Designing a minibinder against a glycerophosphoryl diester phosphodiesterase

How does a small helical protein grip a surface made mostly of loops and crowded with charges? That is the problem posed by this site on a glycerophosphoryl diester phosphodiesterase from Bacteroidota. Arginines and lysines share it with acidic residues, prolines and aromatic rings, and any charged group that a binder buries there needs a partner to replace the water it loses. All structures and binding effects described here are computed estimates that await experimental confirmation.

The target sequence is: MRTKKQLSLAVVALAACTAFTACKTTRSARQTAADPTVFKVGHRGTRGLMPENTIPAMYKGLEVGANTIEFDIHITKDGQVMVYHDASFTPSYTTMPDGKNIPPAERSKYTFYQMNYSDIRSFIIGEKPYPAFPEQQRMRSYAPLLSEMIDSVEAYTKQHHLPPAYYLLEIKSSEKTDGKEQPAPEEYIERMMAVKQLKQLGNRLYVQSFDPRPLQVMHRKYPSIKLGFLTSDKKHTFEQHLEQLGFTPYFYNPAYEMVTPELVKKCHDRHITIVPWTVQTVDEMKKLRSMGVDGIISDYPNKFHEAGL

The starting binder, 73 residues long, is: MSRFEEMLDLYERFLAKTENDENFEEYMEDFLALLSRYVDLRYDDDNGDTGIAEEDYEDAFDDIIAYLEQFLQ

In silico complex, binder last:
């Protein structure tokens, strides 16, 4: 038979467990950072309307119909985390600080992993005409720090009474370029997660990559962060991609041409959210939604409303 | 017209505009660097390099177009 002391301790322990569980549940519900019902994702912010991966592009996406901003990151020589798609400045939409064009033949001289951020910050983005996006507004912008982009977007949505933004961060890496264009996965994740603004986002942060290796590090070290596997690989099956990854991701982010009703069913049978890229027209958005995709990544988030998202 | 046919038309017009320019060799070196980047990305993707996304070589193609068009404005 248990003593009165043992029984009293068990009752106190049970009450503490129930109070702790209820407190956690209540706090989670009150933050209201539930995943979007439909992911309305602005690609590189809003590449169709504003210079890509810039703070203005993030604002614009959220104003015109995105609930989620997608962007790419790189690590600089001095260990800063910046926002930009390629590992080096793109001559077609970047201008040097002195106003000259970057010669395409000299592009490798402007690799971010070989540059200090103070020099990167001085380059001009968005001033040049870019024929692929004829509706893009030209302006003098720059490649921001990740910390600056997050702080700016959080202040913007608060000041303008917009819903809090969701963030879909892409890690750019490849085994072929380890040590040349980015650090190896363990160091990459260490430097990325040192950015305190990422931790402040809580469950409004998603992380995706084409490279399974940094996702595997993230899954091990940060199991509460929802992860996405990006792919345009038509040579392997969905099942083979999951085997390569080694765990069940929150997202499967295929190129939109890969999407079939069968693929959507396979994802949903495993409770995987499927959000394809890069979908540019209302008709394509409607077609993909009719197949049951959970969201759309677009350069034109201004088209989401017309598409019925 | 295919994207490649459009690019070839722009290239011929670029040549007509620039072939007697004192900087023509520089312009051609830059064009060839852009083309080489696109070709390398396509080749690596065709050979199953998992580090290459379709958007990478589509972006590289868009960069060729932007380069050629700057001479025609």
């Amino acid at each position: 038979m248990r003593t009165k002391k043992q029984l009293s301790l068990a009752v106190v322990a049970l009450a503490a467990c129930t109070a702790f569980t209820a407190c956690k549940t209540t706090r989670s519900a009150r933050q209201t950072a539930a995943d979007p019902t439909v992911f309305k994702v602005g690609h590189r912010g809003t590449r169709g309307l504003m210079p890509e991966n810039t703070i203005p592009a993030m604002y614009k996406g959220l104003e015109v119909g995105a609930n989620t901003i997608e962007f790419d990151i790189h690590i600089t020589k001095d260990g800063q985390v910046m926002v930009y798609h390629d590992a080096s400045f793109t001559p077609s939409y970047t201008t040097m600080p002195d106003g000259k064009n970057i010669p395409p033949a000299e592009r490798s001289k402007y690799t971010f992993y070989q540059m200090n951020y103070s020099d990167i910050r001085s380059f001009i983005i968005g001033e040049k005409p870019y024929p692929a996006f004829p509706e893009q507004q030209r302006m003098r912008s720059y490649a921001p720090l990740l910390s600056e982009m997050i702080d700016s977007v959080e202040a913007y949505t608060k000041q303008h009474h917009l819903p809090p933004a969701y963030y879909l961060l892409e890690i750019k890496s490849s085994e072929k370029t380890d040590g040349k264009e980015q650090p190896a996965p363990e160091e990459y994740i260490e430097r990325m997660m040192a950015v305190k603004q990422l931790k402040q986002l809580g469950n409004r942060l998603y992380v995706q990559s084409f490279d399974p290796r940094p996702l595997q590090v993230m899954h091990r070290k940060y199991p509460s962060i929802k992860l996405g596997f990006l792919t345009s690989d038509k040579k392997h099956t969905f099942e083979q991609h999951l085997e390569q990854l080694g765990f069940t991701p929150y997202f499967y982010n295929p190129a939109y041409e890969m999407v079939t009703p069968e693929l959507v069913k396979k994802c949903h049978d495993r409770h995987i959210t499927i959000v394809p890229w890069t979908v540019q027209t209302v008709d394509e958005m409607k077609k993909l939604r009719s197949m049951g995709v959970d969201g759309i990544i677009s350069d034109y988030p201004n088209k989401f409303h017309e598409a019925g998202l | 017209m295919s994207r490649f046919e459009e690019m070839l038309d722009l290239y011929e017009r670029f040549l007509a505009k620039t072939e007697n320019d004192e900087n023509f060799e520089e312009y051609m070196e830059d064009f060839l660097a852009l083309l080489s980047r696109y070709v390398d990305l396509r080749y690596d993707d065709d050979n199953g390099d998992t580090g290459i996304a379709e958007e990478d070589y589509e972006d590289a193609f868009d960069d060729i177009i932007a380069y050629l068009e700057q001479f025609l404005q």

The binder presents its second and third helices and the loop between them. Each candidate is made from the best design so far, called the incumbent, and is compared with it.

With E54H+Y67K installed, the binder is predicted to prove a far inferior one, and no reliable bound arrangement emerges. In the incumbent, binder Glu54 hydrogen bonds through its backbone to target Ser232 and lies near the like charge of target Glu257, while binder Tyr67 rests on target Pro104. Lysine trades a ring suited to a proline surface for a flexible, charged chain, and histidine may fit poorly at 54. Either could be responsible, and neither is kept.

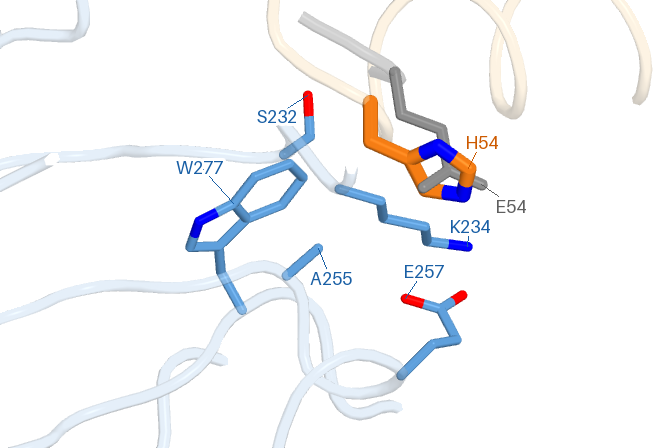
E54H beside target Ser232, Lys234, Ala255, Glu257 and Trp277, with the old side chain gray, the new one orange and the target's residues blue. Here and below, any dashes link polar atoms that lie close in one sampled model; only those that persist from model to model count as bonds in the text.

The D30N+E69Q variant is expected to bind the target about as well as the incumbent, which stays. Like the aspartate before it, binder Asn30 lies against target Pro104 and hydrogen bonds to the backbone of target Ala105. Binder Gln69 inherits the contact with target Pro131. Each amide has nearly the shape of the acid it replaces, which suggests that neither contact depends on charge.

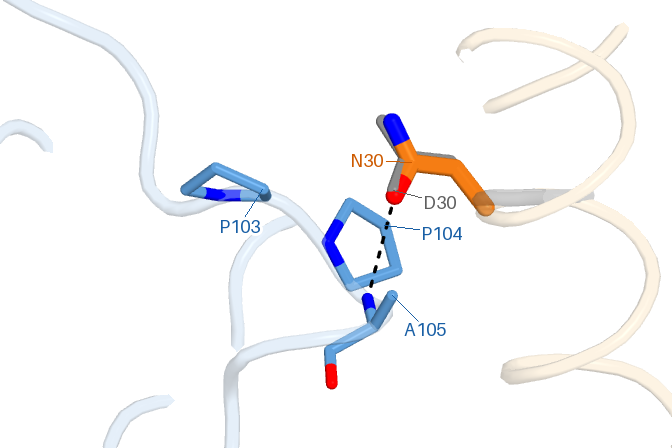
D30N with target Pro103, Pro104 and Ala105.

If the binder undergoes L35F+Q70E, its complex with the target is predicted to form more readily. Binder Gln70, on the third helix, only grazes target Asn101, whereas Glu70 makes a salt bridge with target Lys128. Position 35, on the second helix, has no lasting target contact as leucine or phenylalanine. The new charge pair is the visible explanation, though Phe35 could act within the binder's fold. Both mutations pass into the new incumbent.

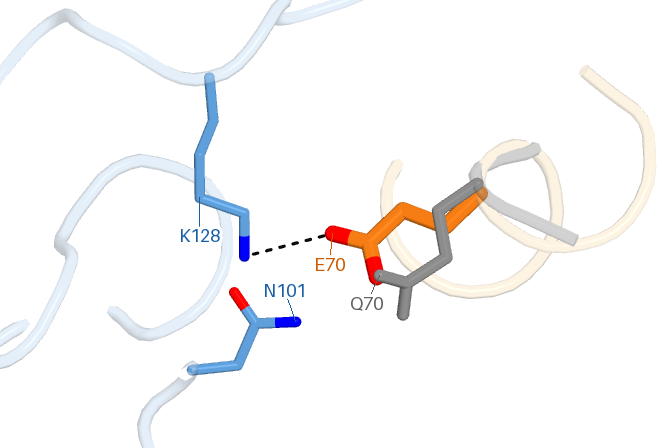
Q70E with target Asn101 and Lys128.

With D30E+D45L+D59N installed, the binder is computed to be much inferior, with no dependable placement on the target, so the incumbent stands. Binder Asp59 had formed salt bridges with target Arg44 and Arg47, which a neutral asparagine cannot do. Glu30 lengthens a side chain that sat against target Pro103 and Pro104, and Leu45 replaces an aspartate that just brushed target Lys235. Leaving the arginines without their acid is a plausible cause, but the effects cannot be separated.

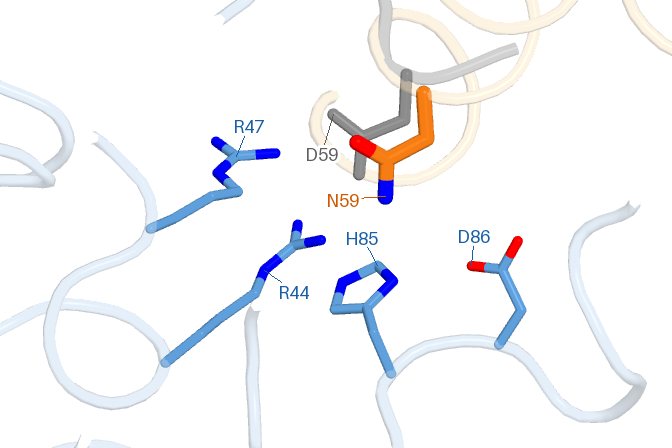
D59N, laid onto the incumbent's pose, with target Arg44, Arg47, His85 and Asp86.

The E55N+D63L variant is predicted to bind far worse, finds no convincing pose, and is dropped. In the incumbent, binder Glu55 pairs with target Arg44, hydrogen bonds to target His43 and His85, and lies against target Trp277. Asparagine is both shorter and uncharged. Binder Asp63 hydrogen bonds to target Ser92 and Tyr130, which leucine's side chain cannot do. Either loss could be costly, even though Leu63 removes a negative charge near target Asp86.

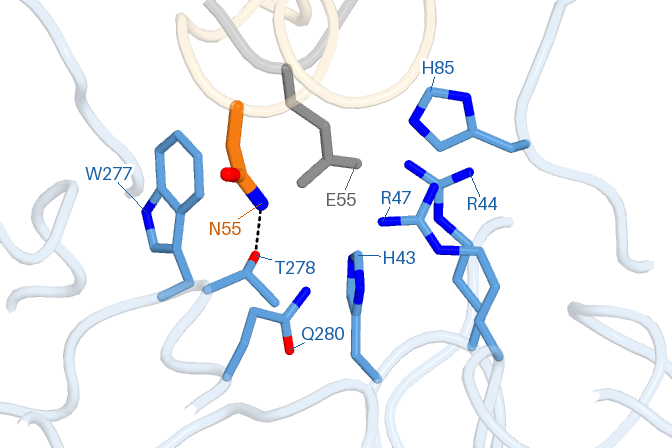
E55N among target His43, Arg44, Arg47, His85, Trp277, Thr278 and Gln280.

If the binder undergoes A66N+E69M, its complex is expected to form much less readily, and the incumbent remains. The local contacts look harmless. Binder Asn66 still meets target Tyr130 and Pro131 and adds a hydrogen bond to the backbone of target Ala132, while binder Met69 still touches Pro131. However, binder Asp63 loses its packing on target Ser92 and its hydrogen bond to Tyr130, and pairs with target Arg107 instead. Perhaps the larger residue at 66 displaces the helix, although Met69 may contribute. A new hydrogen bond must be weighed against what shifts around it.

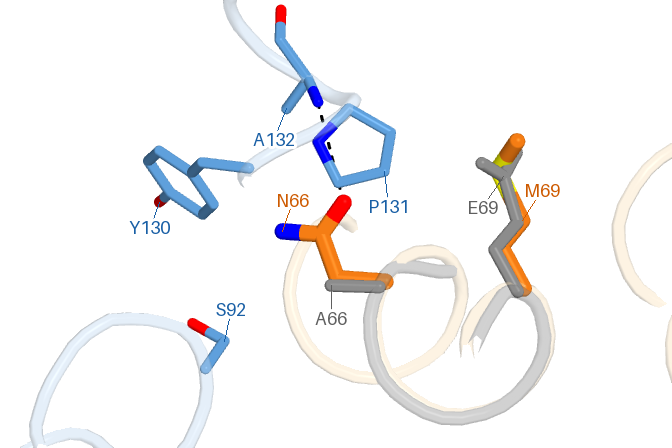
A66N and E69M with target Ser92, Tyr130, Pro131 and Ala132.

With D30F installed, the binder is predicted to be far inferior, lacking any trustworthy bound pose, and the mutation is rejected. Binder Asp30 had nestled against target Pro103 and Pro104 while hydrogen bonding to the backbone of target Ala105. Aromatic rings often suit prolines, but this one is bulky and cannot make that bond. Since asparagine was tolerated and glutamate appeared in a much poorer candidate, the position seems to need a short polar side chain.

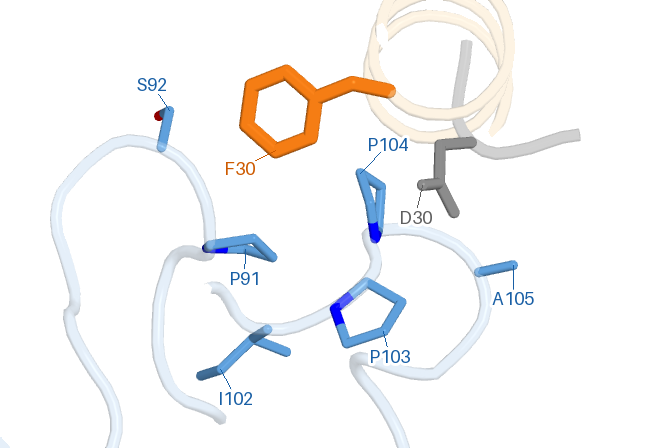
D30F with target Pro91, Ser92, Ile102, Pro103, Pro104 and Ala105.

The D45Y+E54S+I64V variant is computed to bind the target better, and it becomes the incumbent. Binder Tyr45, on the second helix, packs against target Ser232 and hydrogen bonds to its backbone, where aspartate had only skimmed target Lys235. Binder Ser54 keeps the backbone bond to Ser232 and sheds the charge near target Glu257. Position 64 has no persistent target contact before or after.

Elsewhere, binder Glu29 gains a contact with target Ala105. Binder Arg37 loses its packing on target Arg107, binder Asp44 its salt bridge with target Lys176, and binder Asp49 its hydrogen bond to target Ser174. Added packing and reduced repulsion may outweigh these losses, but no single mutation can be credited.

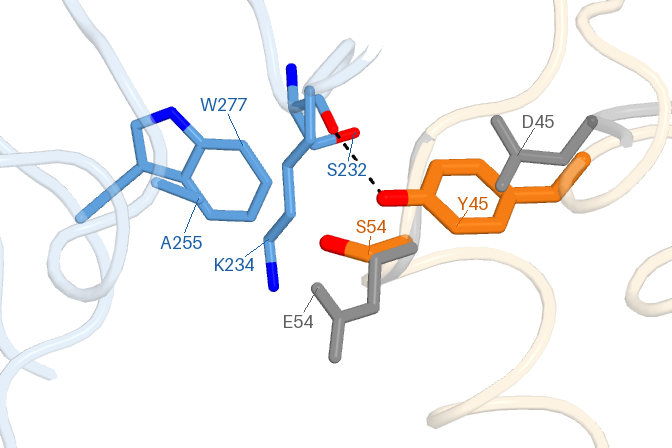
E54S and D45Y with target Ser232, Lys234, Ala255 and Trp277.

If the binder undergoes A53G, its complex is predicted to form about as readily, so alanine stays. Binder Ala53, in the loop, rests on target Phe210, whereas glycine scarcely reaches it or target Ser232. The contacts just lost by binder Arg37, Asp44 and Asp49 return, while Asp49 gives up a salt bridge with target Lys176. Either these changes balance or the methyl group matters little.

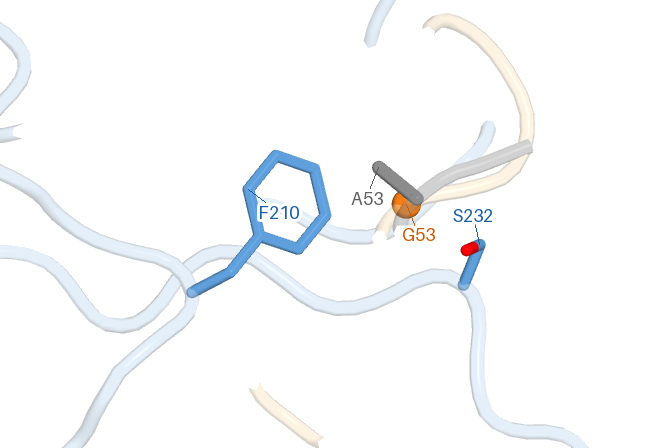
A53G with target Phe210 and Ser232.

With D49V installed, the binder is expected to prove superior, and it takes over as incumbent. Binder Asp49, in the loop, had a salt bridge with target Lys176, and valine packs against that lysine instead. Binder Asp44 now both packs on Lys176 and pairs with its charge, and binder Arg37 regains its contact with target Arg107. A lysine is a hydrocarbon chain with a charged tip, so a reasonable inference is that valine covers the chain while Asp44 serves the tip. Giving up a salt bridge can pay when a neighbor supplies another.

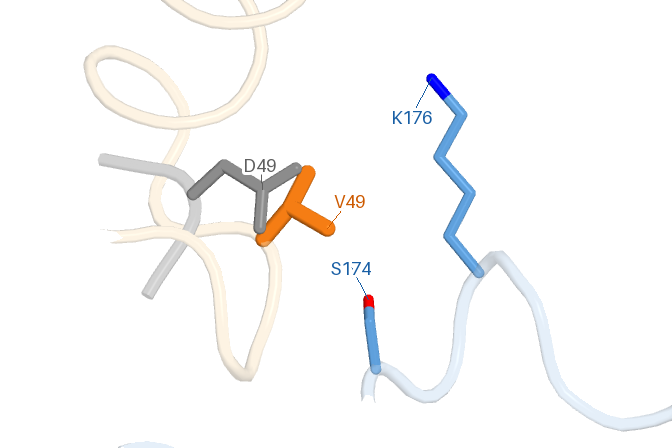
D49V with target Ser174 and Lys176.

The E58R variant is predicted to bind about as well as the incumbent and is not adopted. Binder Glu58, on the third helix, has no regular partner on the target, while Arg58 forms a salt bridge with target Glu257. The contact alone does not explain the flat result. Possibly the pair only just repays the cost of displacing water and restraining a long side chain.

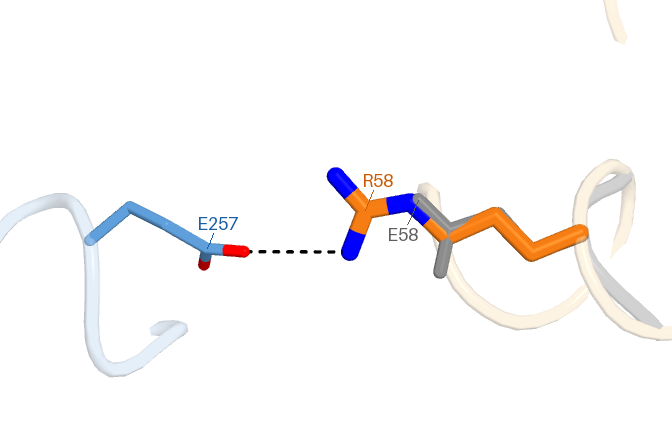
E58R with target Glu257.

If the binder undergoes E12R+S36K+Y67F, the computed complex forms about as readily, leaving the incumbent in place. Binder positions 12 and 36, on the first and second helices, make no sustained target contact in either form. Binder Phe67 lies on target Pro104 as tyrosine did, suggesting that the hydroxyl is dispensable.

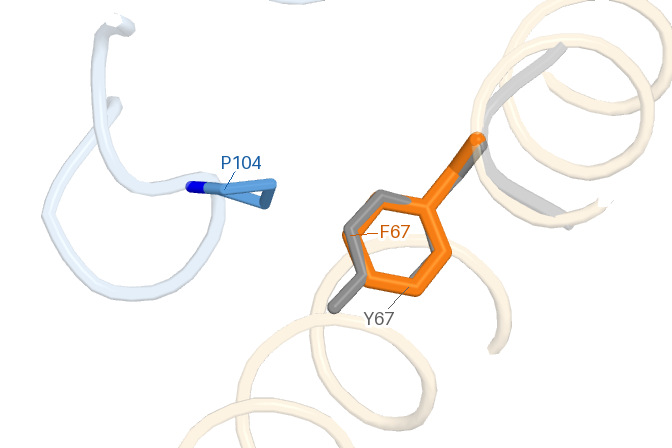
Y67F with target Pro104.

With D9K+Y27D+A53G installed, the binder is predicted to be roughly equivalent, and nothing is carried forward. Binder positions 9 and 27 do not engage the target before or after, and Gly53 again loses most of the contact with target Phe210. Binder Glu70 gains a hydrogen bond to target Asn101, while binder Glu55 comes near the like charge of target Asp72. These small shifts may offset each other.

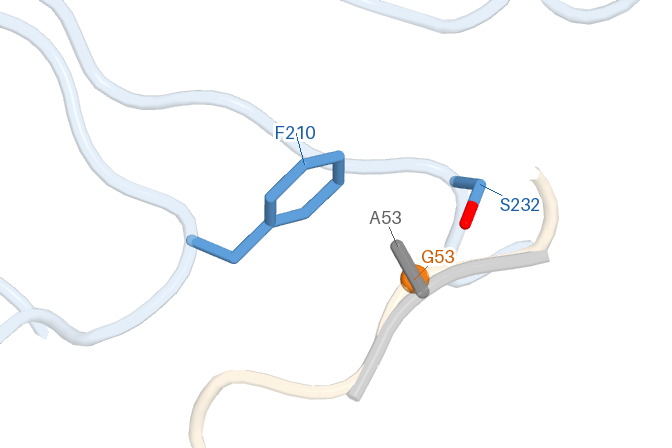
A53G with target Phe210 and Ser232.

The E12R variant is expected to bind about as well, so the incumbent holds. Neither glutamate nor arginine at this position on the binder's first helix keeps contact with the target, which probably explains why reversing the charge matters so little.

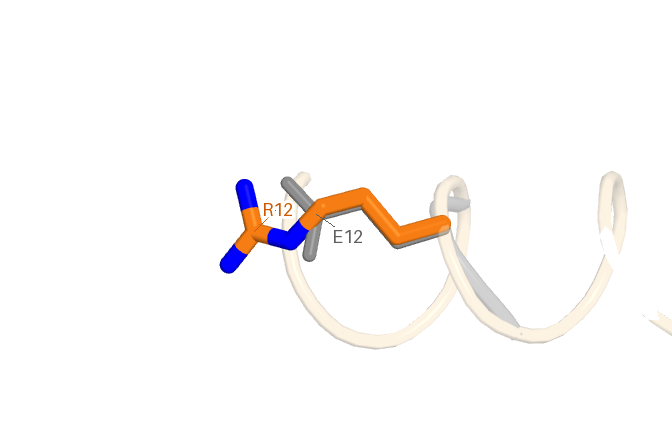
E12R, with no target residue close enough to be drawn.

If the binder undergoes Y67F alone, its complex is predicted to form about as readily, and tyrosine is retained. Here binder Phe67 has no steady hold on target Pro104, and binder Glu70 loses its salt bridge with target Lys128. The contacts do not account for the unchanged outcome, and they caution against attributing too much to that salt bridge.

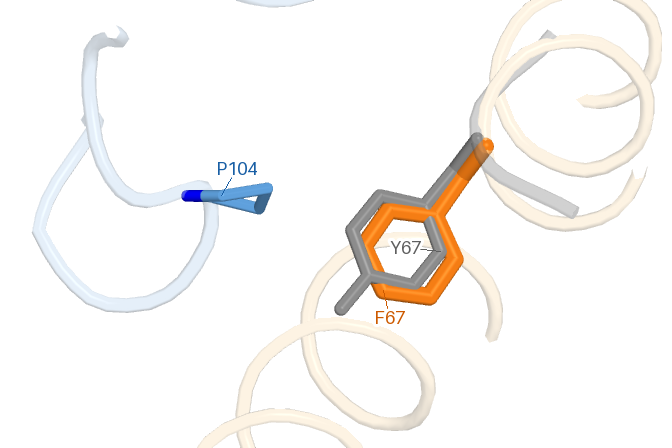
Y67F with target Pro104.

With E58R+Y67F installed, the binder is computed to be about equivalent and does not displace the incumbent. Binder Arg58 again pairs with target Glu257, and this time binder Phe67 keeps the tyrosine's contact with target Pro104. Mutations that were neutral separately remain neutral together.

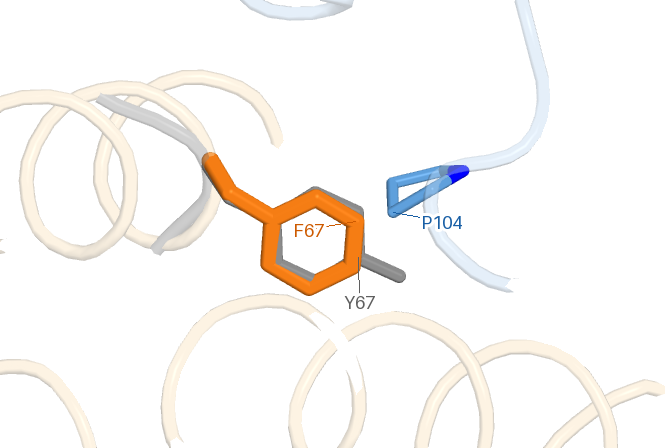
Y67F with target Pro104.

The A53G+Y67F variant is predicted to bind about as well, and it too is set aside. Binder Gly53 makes only glancing contact with target Phe210 and Ser232, while binder Phe67 rests on target Pro104. Both the methyl and the hydroxyl seem to contribute little.

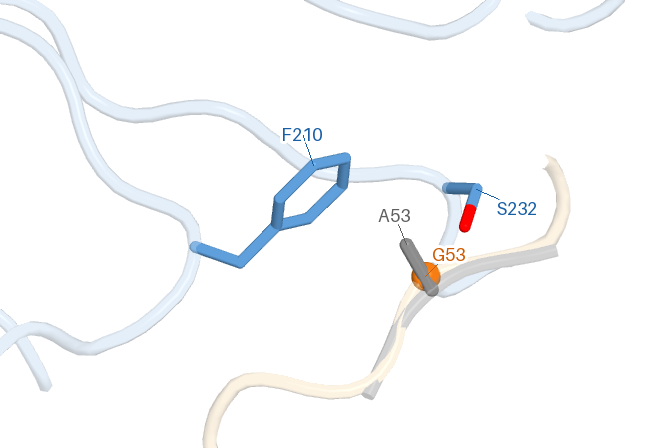
A53G with target Phe210 and Ser232.

The best design overall therefore carries L35F+D45Y+D49V+E54S+I64V+Q70E. It is predicted to bind far better than the starting binder, with a confidently modelled interface.

Its sequence is: MSRFEEMLDLYERFLAKTENDENFEEYMEDFLALFSRYVDLRYDYDNGVTGIASEDYEDAFDDVIAYLEEFLQ

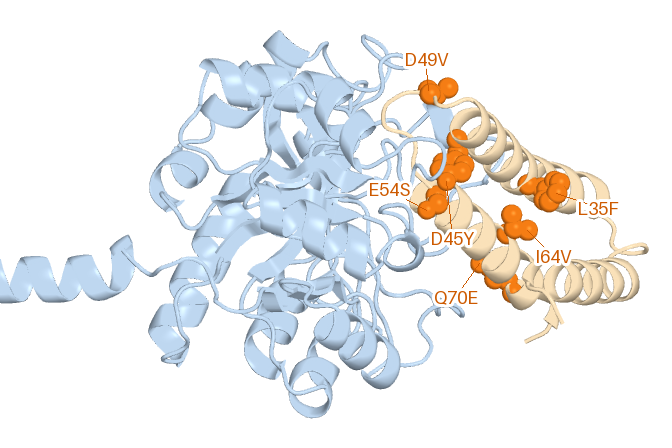
The whole final complex, with the target pale blue, the binder pale orange and the side chains that differ from the start shown as orange spheres.

What does this target want? The predictions favor keeping acids at binder positions 55 and 59, facing the target's Arg44, His85 and Arg47, and an aspartate at 63 for target Ser92 and Tyr130. They also favor a small residue at 66 against target Tyr130 and Pro131, and an aromatic ring at 67 beside target Pro104. These preferences rest largely on candidates with several mutations, so each is an inference. More direct evidence supports a short polar side chain at binder position 30, and valine at 49 against target Lys176, with binder Asp44 supplying the countercharge. Binder Tyr45 and Ser54 around target Ser232, and binder Glu70 near target Lys128, belong to favored combinations.

The predictions argue against bulk at binder position 30, against neutralizing the central acids, and against combining a larger residue at 66 with methionine at 69. They offer little reward for a salt bridge from position 58 or for charge changes away from the interface.